Client: The target is a plasmid stabilization protein from an unclassified Stenotrophomonas: MTVTWKPTALEDRHRLLEAALLLAIAKPDPHLFAAAVARDESFQAEGAGLDGVATFKRGPEPGSYVYTTQDGHFVLLYSRDSGQVEIERVYPARSNWKSTV

The starting antibody Fv is: VH: EVQLQESGPGLVKPGGSLSLSCAASGFSIENYILSWVRQTPERGLEWVAYIRFSGKTHYAPSTVKGRFTVSRDNAKNTLYLQMNSLTSEDTAVYYCAANESVLEFFFQYWGQGTLVTVSS VL: DIQMTQSPASLSASVGDRVTITCRASENIVVVLAWYQQKPGKSPKLLVYNANKLQEGVPSRFSGSGSGTDFSLTISSLQPEDFATYYCQHGNVRSATFGSGTKLEIK

Predicted structure:
Amino acid sequence: MTVTWKPTALEDRHRLLEAALLLAIAKPDPHLFAAAVARDESFQAEGAGLDGVATFKRGPEPGSYVYTTQDGHFVLLYSRDSGQVEIERVYPARSNWKSTV
Amino acid sequence: EVQLQESGPGLVKPGGSLSLSCAASGFSIENYILSWVRQTPERGLEWVAYIRFSGKTHYAPSTVKGRFTVSRDNAKNTLYLQMNSLTSEDTAVYYCAANESVLEFFFQYWGQGTLVTVSS
Amino acid sequence: DIQMTQSPASLSASVGDRVTITCRASENIVVVLAWYQQKPGKSPKLLVYNANKLQEGVPSRFSGSGSGTDFSLTISSLQPEDFATYYCQHGNVRSATFGSGTKLEIK
């Protein structure tokens, strides 16, 4: 079983992280910087665990699934097929992500 | 494991063009930000360009005039740098680099480097 | 443009020594700084990122510290394979800037 990130999901992570890091740099605030980095590391870690998940919530399209991050703030949209998990998008949980699919 | 290999060295006259390639092995470049960095004894290490997962590109100010173009071919697992209108200031060892991070801040893996000489 | 000033430019030391090299940024970069090792004829190798995070596979005798404008790389007990040139580097979403290097030579 492998977990991969589509370029779209990596660009979603980049956009979320860039916004947080730019704020932390502008203040400057090393605690905000560390928190932003830790959040992206948690996306990587939680995404890597998706191939071991026994239950999964269906997404808005056939063959798609949804994972809510442990902090409840983000959603990973992914697909599963024959020993592969592919993470397609990362959305804020309280956004209109369902309407943009 | 992770390996990057630039095309062989090149000699070009001022005003000429050269295309560099960087072949990756042991991993798929699909998930990597790819970069070019060059080095001379006089100017040291100097970032040239990067290309993101989506194909979006960014260039150092030294390429502001549109002389360099970076591209990637994920099917061939290869990064490219097209260099036009070369001057003696473009003489350097050119490295390709890859980073698994979603940010282009640092350079995690490096190729061996290839010498480009721009000389009459 | 952010400039990175490394010191010293060169340093002589013996196996077993504790060595510290420094890097100063021209403006506050928080912790967005990396350290690289380069041996003659070889490409750079990432040692430390985000000021104090050790890259996988790098020996624990290497450590980075600092935030804001002043940063350092320390080798706690110098080994024969550590004689090299060390570079600091800052990067952001639009650029990357390297220091001029510190050459670490055997005494």

Consultant: All structures and binding outcomes here are predicted rather than measured.

Client: Numbering sequentially along each chain, with target residues unprefixed, the first mutant is H:N31K, H:S54T and H:V102I. H:Asn31 touches Leu10, H:Ser54 hydrogen-bonds to Glu11, and H:Val102 meets Leu10, Arg13 and His14. What happens?

Consultant: Predicted affinity decreases. H:Lys31 keeps Leu10 and H:Thr54 keeps its hydrogen bond, but H:Ile102 trades His14 for Asp40. Losing both packing and a backbone hydrogen bond at His14 may be the cost.

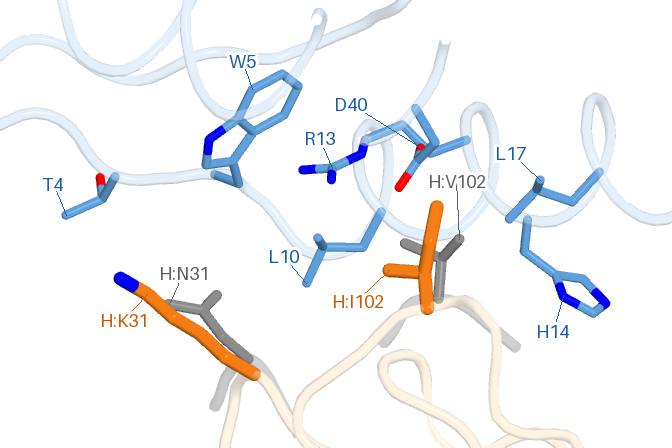
H:V102I and H:N31K near Leu10, Arg13, His14 and Asp40, with old side chains gray, new ones orange and target residues blue. Throughout, dashed lines are the polar contacts of just the one model drawn; the text counts only contacts that most of the models share.

Client: What about H:R52Q with H:F105E? H:Arg52, in CDR-H2, forms a salt bridge with Glu11 and a hydrogen bond with His14, while H:Phe105 rests on Leu21.

Consultant: This mutant is far less likely to bind, by the model, and has no reliable placement. Removing the charge that pairs with Glu11 and putting a carboxylate beside a leucine could both hurt.

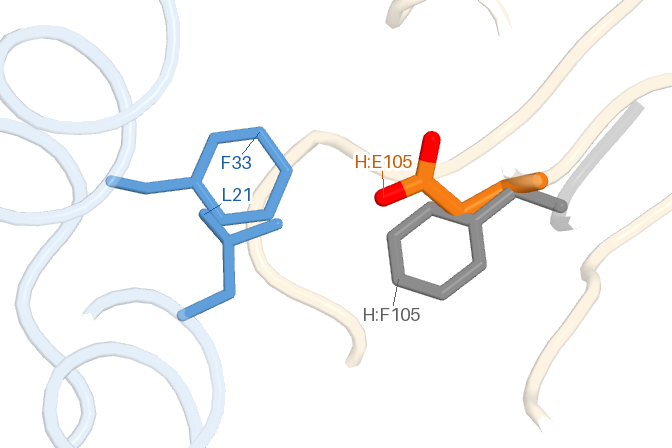
H:F105E laid onto the earlier design's pose, beside target Leu21 and Phe33.

Client: And H:R52F with H:F53H? Next to that Glu11-pairing arginine, H:Phe53 lies against Leu10 and Glu11.

Consultant: The pair is predicted to be severely damaging, leaving the contacts uncertain. Phenylalanine cannot form the salt bridge, and the more polar histidine probably suits Leu10 less well.

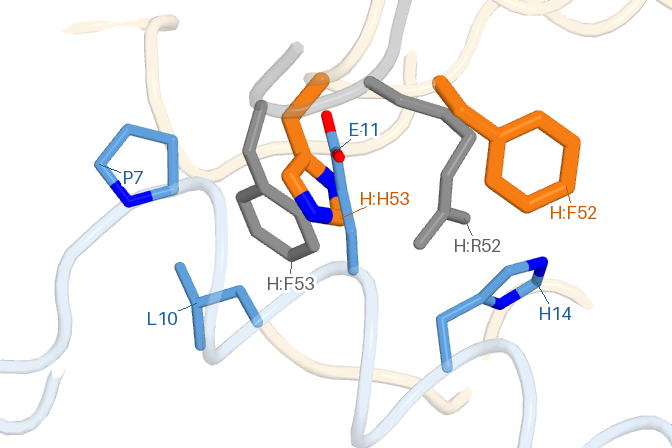
H:F53H and H:R52F with target Pro7, Leu10, Glu11 and His14.

Client: How do H:N31M, H:L103W and L:V30F fare? H:Asn31 contacts Leu10, H:Leu103 covers Leu17 and Leu21, and L:Val30 sits among Ile25, Pro30 and Phe33.

Consultant: They are predicted to be tolerated without a gain, so the start remains the running best. H:Trp103 adds Phe33 and Val37, and L:Phe30 adds Pro28, but H:Met31 only grazes the target and L:Val31 loses Phe33. This hydrophobic patch seems to have room for larger rings.

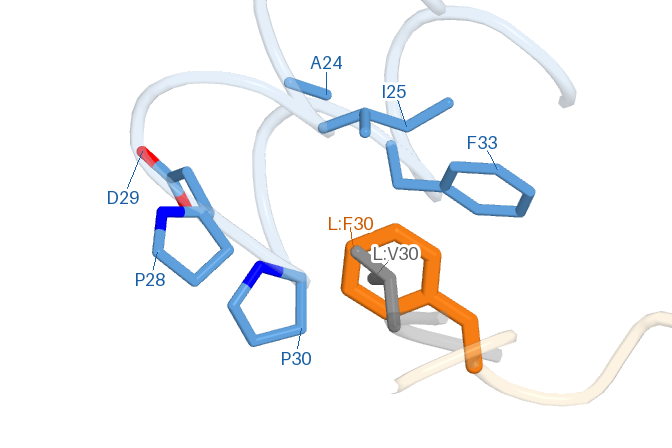
L:V30F among target Ile25, Pro28, Pro30 and Phe33.

Client: Take H:R52D with H:V102I, changing the partner of Glu11 and the valine against Leu10, Arg13 and His14.

Consultant: Predicted affinity decreases sharply, and no dependable binding arrangement emerges. Aspartate likely repels Glu11 where arginine attracted it, although the isoleucine may contribute.

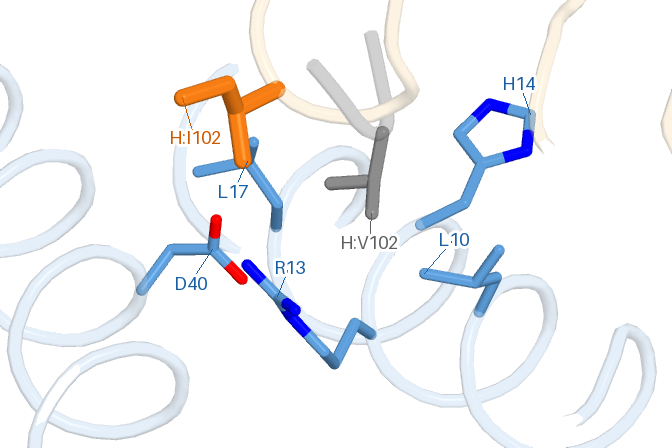
H:V102I near target Leu10, Arg13, His14 and Asp40.

Client: What of H:F53Y, H:E104L and L:V31L? H:Phe53 touches Leu10 and Glu11, H:Glu104 in CDR-H3 just brushes His14, and L:Val31 meets Phe33.

Consultant: This mutant ranks higher and becomes the running best. H:Tyr53 keeps the same partners, H:Leu104 lies against His14 and Glu18, and L:Leu31 adds Pro30. The binder shifts, giving H:Arg52 a salt bridge to Glu18 while H:Val102 leaves Arg13 and His14. Replacing an acid near Glu18 with a nonpolar side chain plausibly helps, but no edit is isolated.

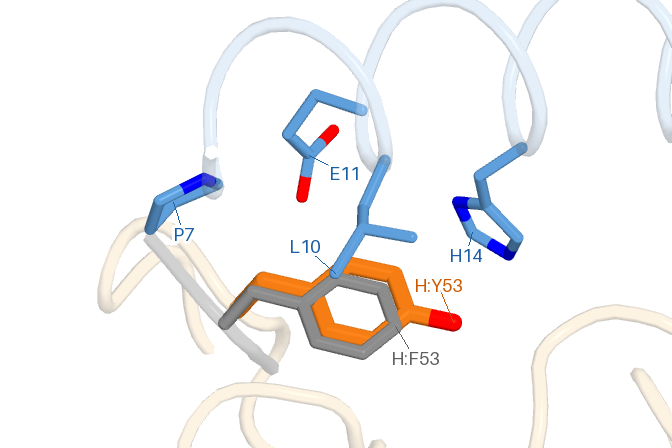
H:F53Y beside target Pro7, Leu10, Glu11 and His14.

Client: Next are H:S101P and L:N92S. Neither original residue has a steady contact with the target.

Consultant: The mutant is predicted to bind more tightly, and both edits carry forward. H:Pro101 reaches Arg13, while L:Ser92 still has no lasting contact. H:Ser54 gains a backbone hydrogen bond with Glu11, though H:Arg52 loses its His14 hydrogen bond and Glu18 bridge. Proline may steady CDR-H3 in a useful shape.

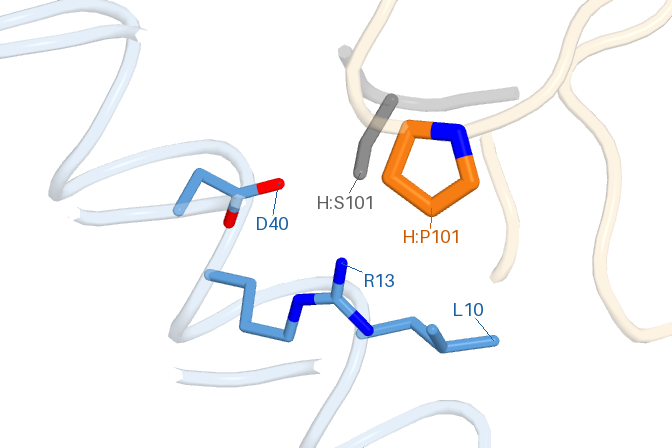
H:S101P with target Leu10, Arg13 and Asp40.

Client: And L:A96M alone? L:Ala96, in CDR-L3, also lacks a consistent target partner.

Consultant: It ranks far lower. Methionine finds no partner either, yet H:Arg52 loses its packing against Glu11, H:Ser54 its backbone bond, and L:Val30 its Pro28 contact. The effect looks indirect, perhaps because extra bulk disturbs how the loops sit together.

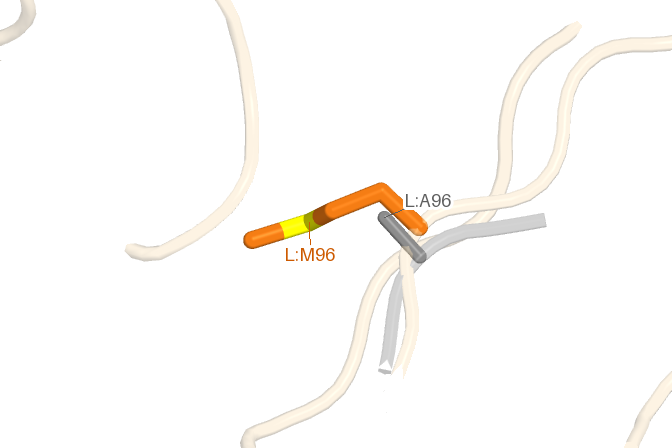
L:A96M, with no target residue close enough to be drawn.

Client: Consider H:I33L, H:Y53S and L:N50Q. H:Ile33 skims His14, H:Tyr53 covers Pro7 and Leu10, and L:Asn50 touches Phe33.

Consultant: Binding is predicted to be much weaker. H:Leu33 settles against His14 and L:Gln50 adds Val37, but H:Ser53 only grazes Glu11, and H:Ser54 loses its hydrogen bonds there. Serine is probably too small to replace the ring's packing.

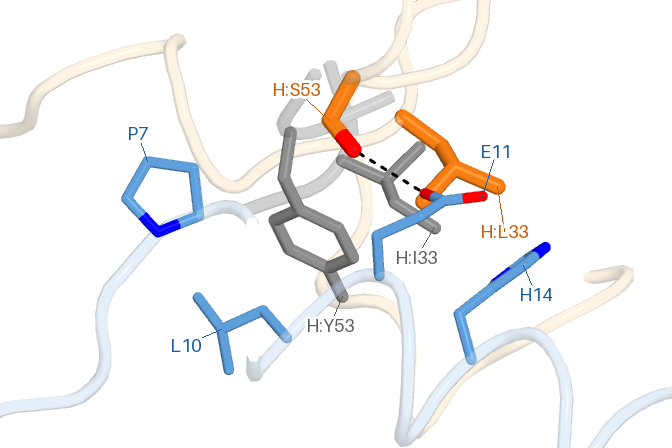
H:Y53S and H:I33L near target Pro7, Leu10, Glu11 and His14.

Client: What happens with H:Y53T, H:L104N and L:L31F? The tyrosine meets Pro7 and Leu10, H:Leu104 spans His14, Leu17 and Glu18, and L:Leu31 touches Pro30 and Phe33.

Consultant: Together they are predicted to be very damaging. The binder cannot be placed with confidence, so contacts offer no explanation. Polar replacements at two heavy-chain packing positions are a plausible cause.

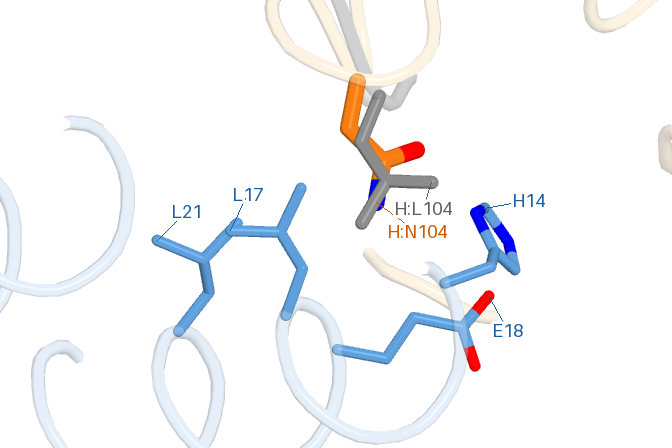
H:L104N with target His14, Leu17, Glu18 and Leu21.

Client: How about H:N31S by itself? H:Asn31, in CDR-H1, leans on Leu10.

Consultant: Predicted affinity increases, making this the running best. H:Ser31 hardly reaches Leu10, while L:Val93 gains Leu22. The edit stands alone, so it earns the credit, but local contacts do not explain why. A smaller residue may let the binder settle better elsewhere.

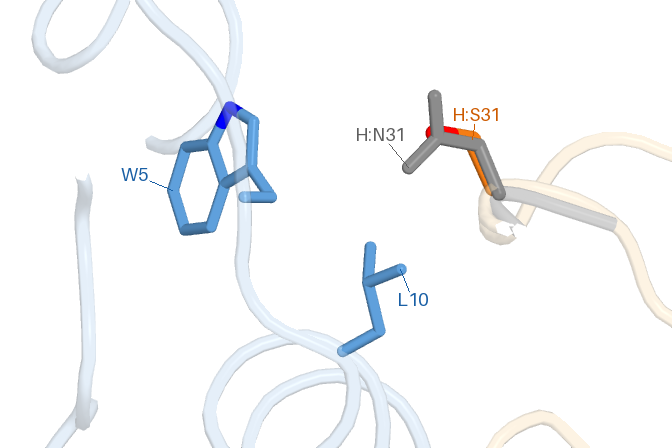
H:N31S beside target Trp5 and Leu10.

Client: And H:L104R with L:V93R? The leucine lies across His14, Leu17 and Glu18, and the valine against Glu18 and Leu22.

Consultant: By the model, binding is much less likely. L:Arg93 forms a salt bridge with Glu18 and H:Arg104 hydrogen-bonds to the His14 backbone, but the latter gives up Leu17, and H:Arg52 no longer packs against Glu11. The new polar contacts apparently cannot repay the lost packing and the cost of partly burying charges.

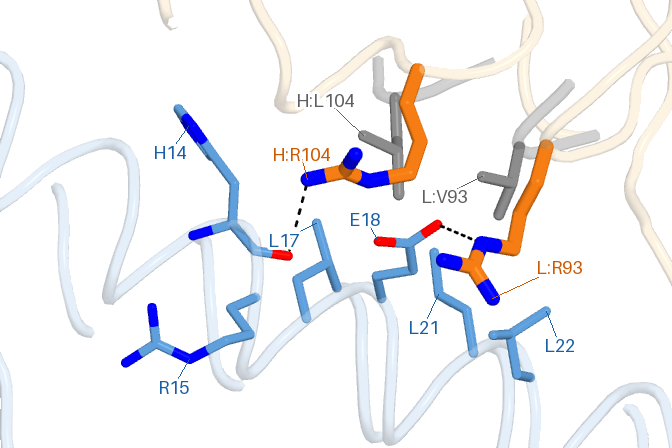
H:L104R and L:V93R near target His14, Leu17, Glu18 and Leu22.

Client: What do H:Y53M and H:L104P do? H:Tyr53 now touches Pro7, Leu10 and Glu11, and H:Leu104 still has His14, Leu17 and Glu18.

Consultant: The mutant ranks about level, and the running best stays. H:Met53 holds Leu10 and Glu11, and H:Pro104 holds Leu17. H:Arg52 loses packing but gains a bridge to Glu18. Nonpolar cover for the two target leucines may matter more than the exact side chains.

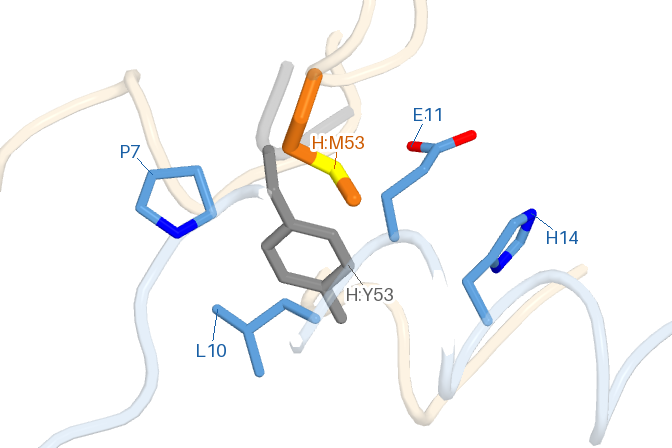
H:Y53M with target Pro7, Leu10, Glu11 and His14.

Client: Now H:L34M, H:K56E and L:V32A. Neither heavy-chain residue steadily touches the target, while L:Val32 contacts Ile25 and Phe33.

Consultant: This one is predicted to bind more weakly. H:Met34 stays out of contact, and L:Ala32 meets only Leu21. H:Glu56 pairs with Arg15 but sits near Glu11, which loses its hydrogen bonds to H:Ser54. Either charge repulsion or reduced light-chain packing could be responsible.

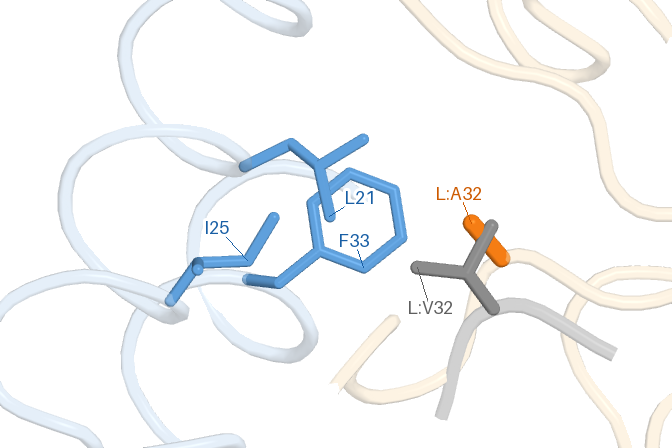
L:V32A near target Leu21, Ile25 and Phe33.

Client: How does H:S31Y with H:Y53P compare? The serine brushes Leu10, and the tyrosine covers Pro7, Leu10 and Glu11.

Consultant: It ranks much lower. H:Tyr31 picks up Pro7 and Leu10, but H:Pro53 has no stable contact, H:Arg52 loses packing against Glu11 and His14, and H:Ser54 loses its backbone bond. Proline may distort CDR-H2 in a way that a ring on the neighboring loop cannot offset.

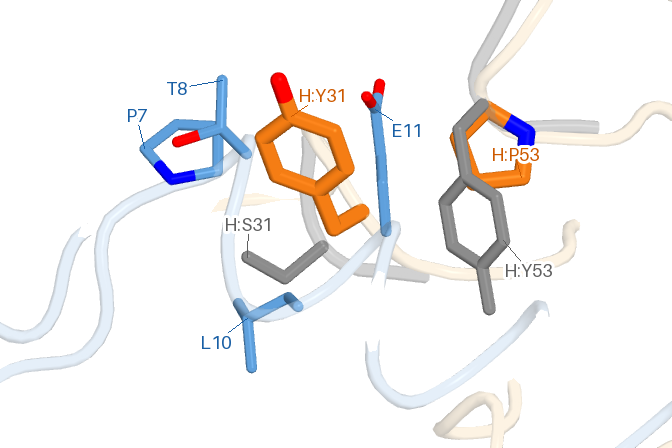
H:Y53P and H:S31Y, with the old binder laid onto the new pose, near target Pro7, Leu10 and Glu11.

Client: What about H:R52H, H:V102Y and L:L31F? H:Arg52 engages Glu11 and His14, H:Val102 now only skims Leu17, Val37, Asp40 and Glu41, and L:Leu31 meets Pro30 and Phe33.

Consultant: Predicted affinity decreases steeply. L:Phe31 keeps both partners, but H:Tyr102 has no steady one, and H:His52 retains only His14. H:Ser54 also loses its hydrogen bonds. Histidine, shorter and mostly neutral, probably cannot hold Glu11 as arginine does.

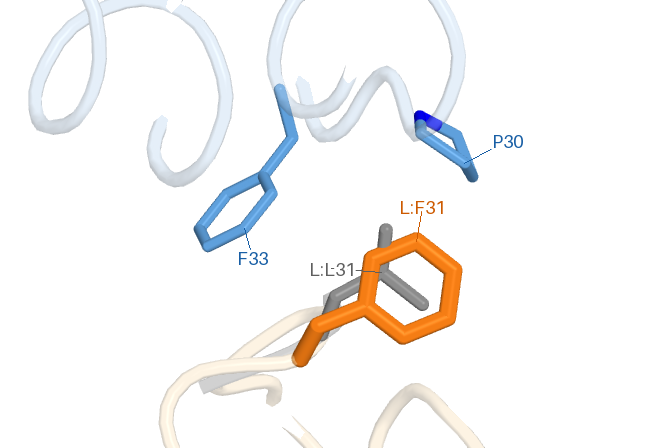
L:L31F beside target Pro30 and Phe33.

Client: And H:S31W, H:S54N and L:V30Y? H:Ser31 grazes Leu10, H:Ser54 hydrogen-bonds to Glu11, and L:Val30 nestles among Ile25, Pro28, Pro30 and Phe33.

Consultant: The combination is predicted to be strongly damaging. H:Trp31 scarcely reaches Pro7, and H:Asn54 lets go of Glu11. L:Tyr30 hydrogen-bonds to the Ala24 backbone but loses Pro28 and Phe33. Since phenylalanine was tolerated at that position, ring size alone is an unlikely cause, and disruption around Glu11 may matter more.

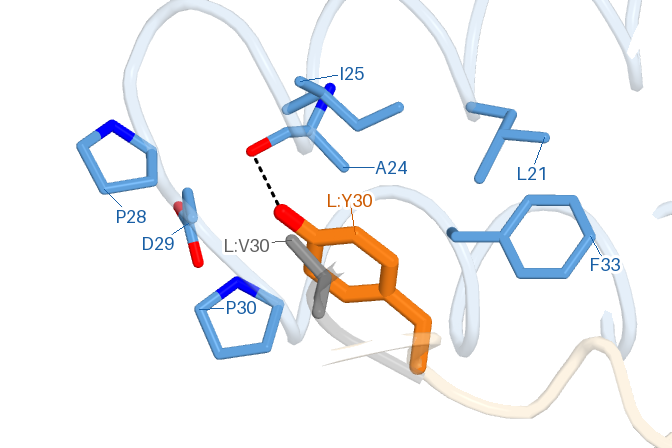
L:V30Y among target Ala24, Ile25, Pro28, Pro30 and Phe33.

Client: Which design is best overall?

Consultant: The one carrying H:N31S, H:F53Y, H:S101P, H:E104L, L:V31L and L:N92S. It ranks far higher than the start and has a confidently predicted interface: VH: EVQLQESGPGLVKPGGSLSLSCAASGFSIESYILSWVRQTPERGLEWVAYIRYSGKTHYAPSTVKGRFTVSRDNAKNTLYLQMNSLTSEDTAVYYCAANEPVLLFFFQYWGQGTLVTVSS VL: DIQMTQSPASLSASVGDRVTITCRASENIVLVLAWYQQKPGKSPKLLVYNANKLQEGVPSRFSGSGSGTDFSLTISSLQPEDFATYYCQHGSVRSATFGSGTKLEIK

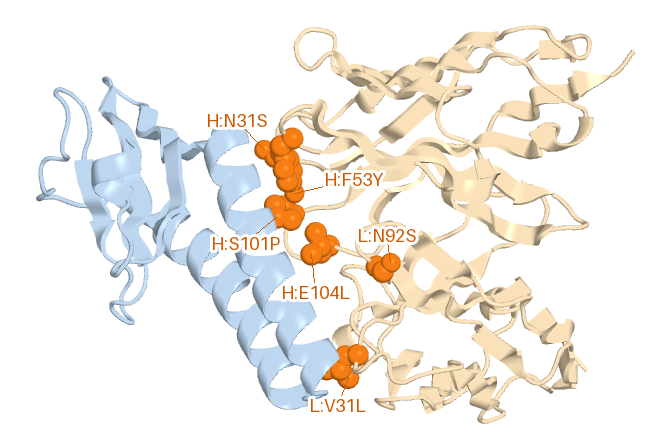
The whole final complex, with the target pale blue, the binder pale orange and side chains that differ from the start as orange spheres.

Client: So what does this target want from a binder?

Consultant: The predictions favor a CDR-H2 built around Glu11, with H:Arg52 supplying positive charge, H:Ser54 hydrogen bonds, and H:Tyr53, or another sizable hydrophobic residue, covering Leu10. In CDR-H3 they favor nonpolar packing, with H:Pro101 on Arg13, H:Leu104 on Leu17 and H:Phe105 on Leu21. The aliphatic L:Val30, L:Leu31 and L:Val32 cover the patch around Ile25, Pro30 and Phe33, and L:Val93 meets Glu18 and Leu22. Single edits support keeping H:Ser31 and L:Ala96 small.

The predictions disfavor replacing H:Arg52, putting small or polar residues in place of H:Tyr53, and introducing polar or charged side chains at H:Leu104 or H:Phe105, though these lessons come from combined edits. Added contacts elsewhere generally do not make up for a loosened hold on Glu11.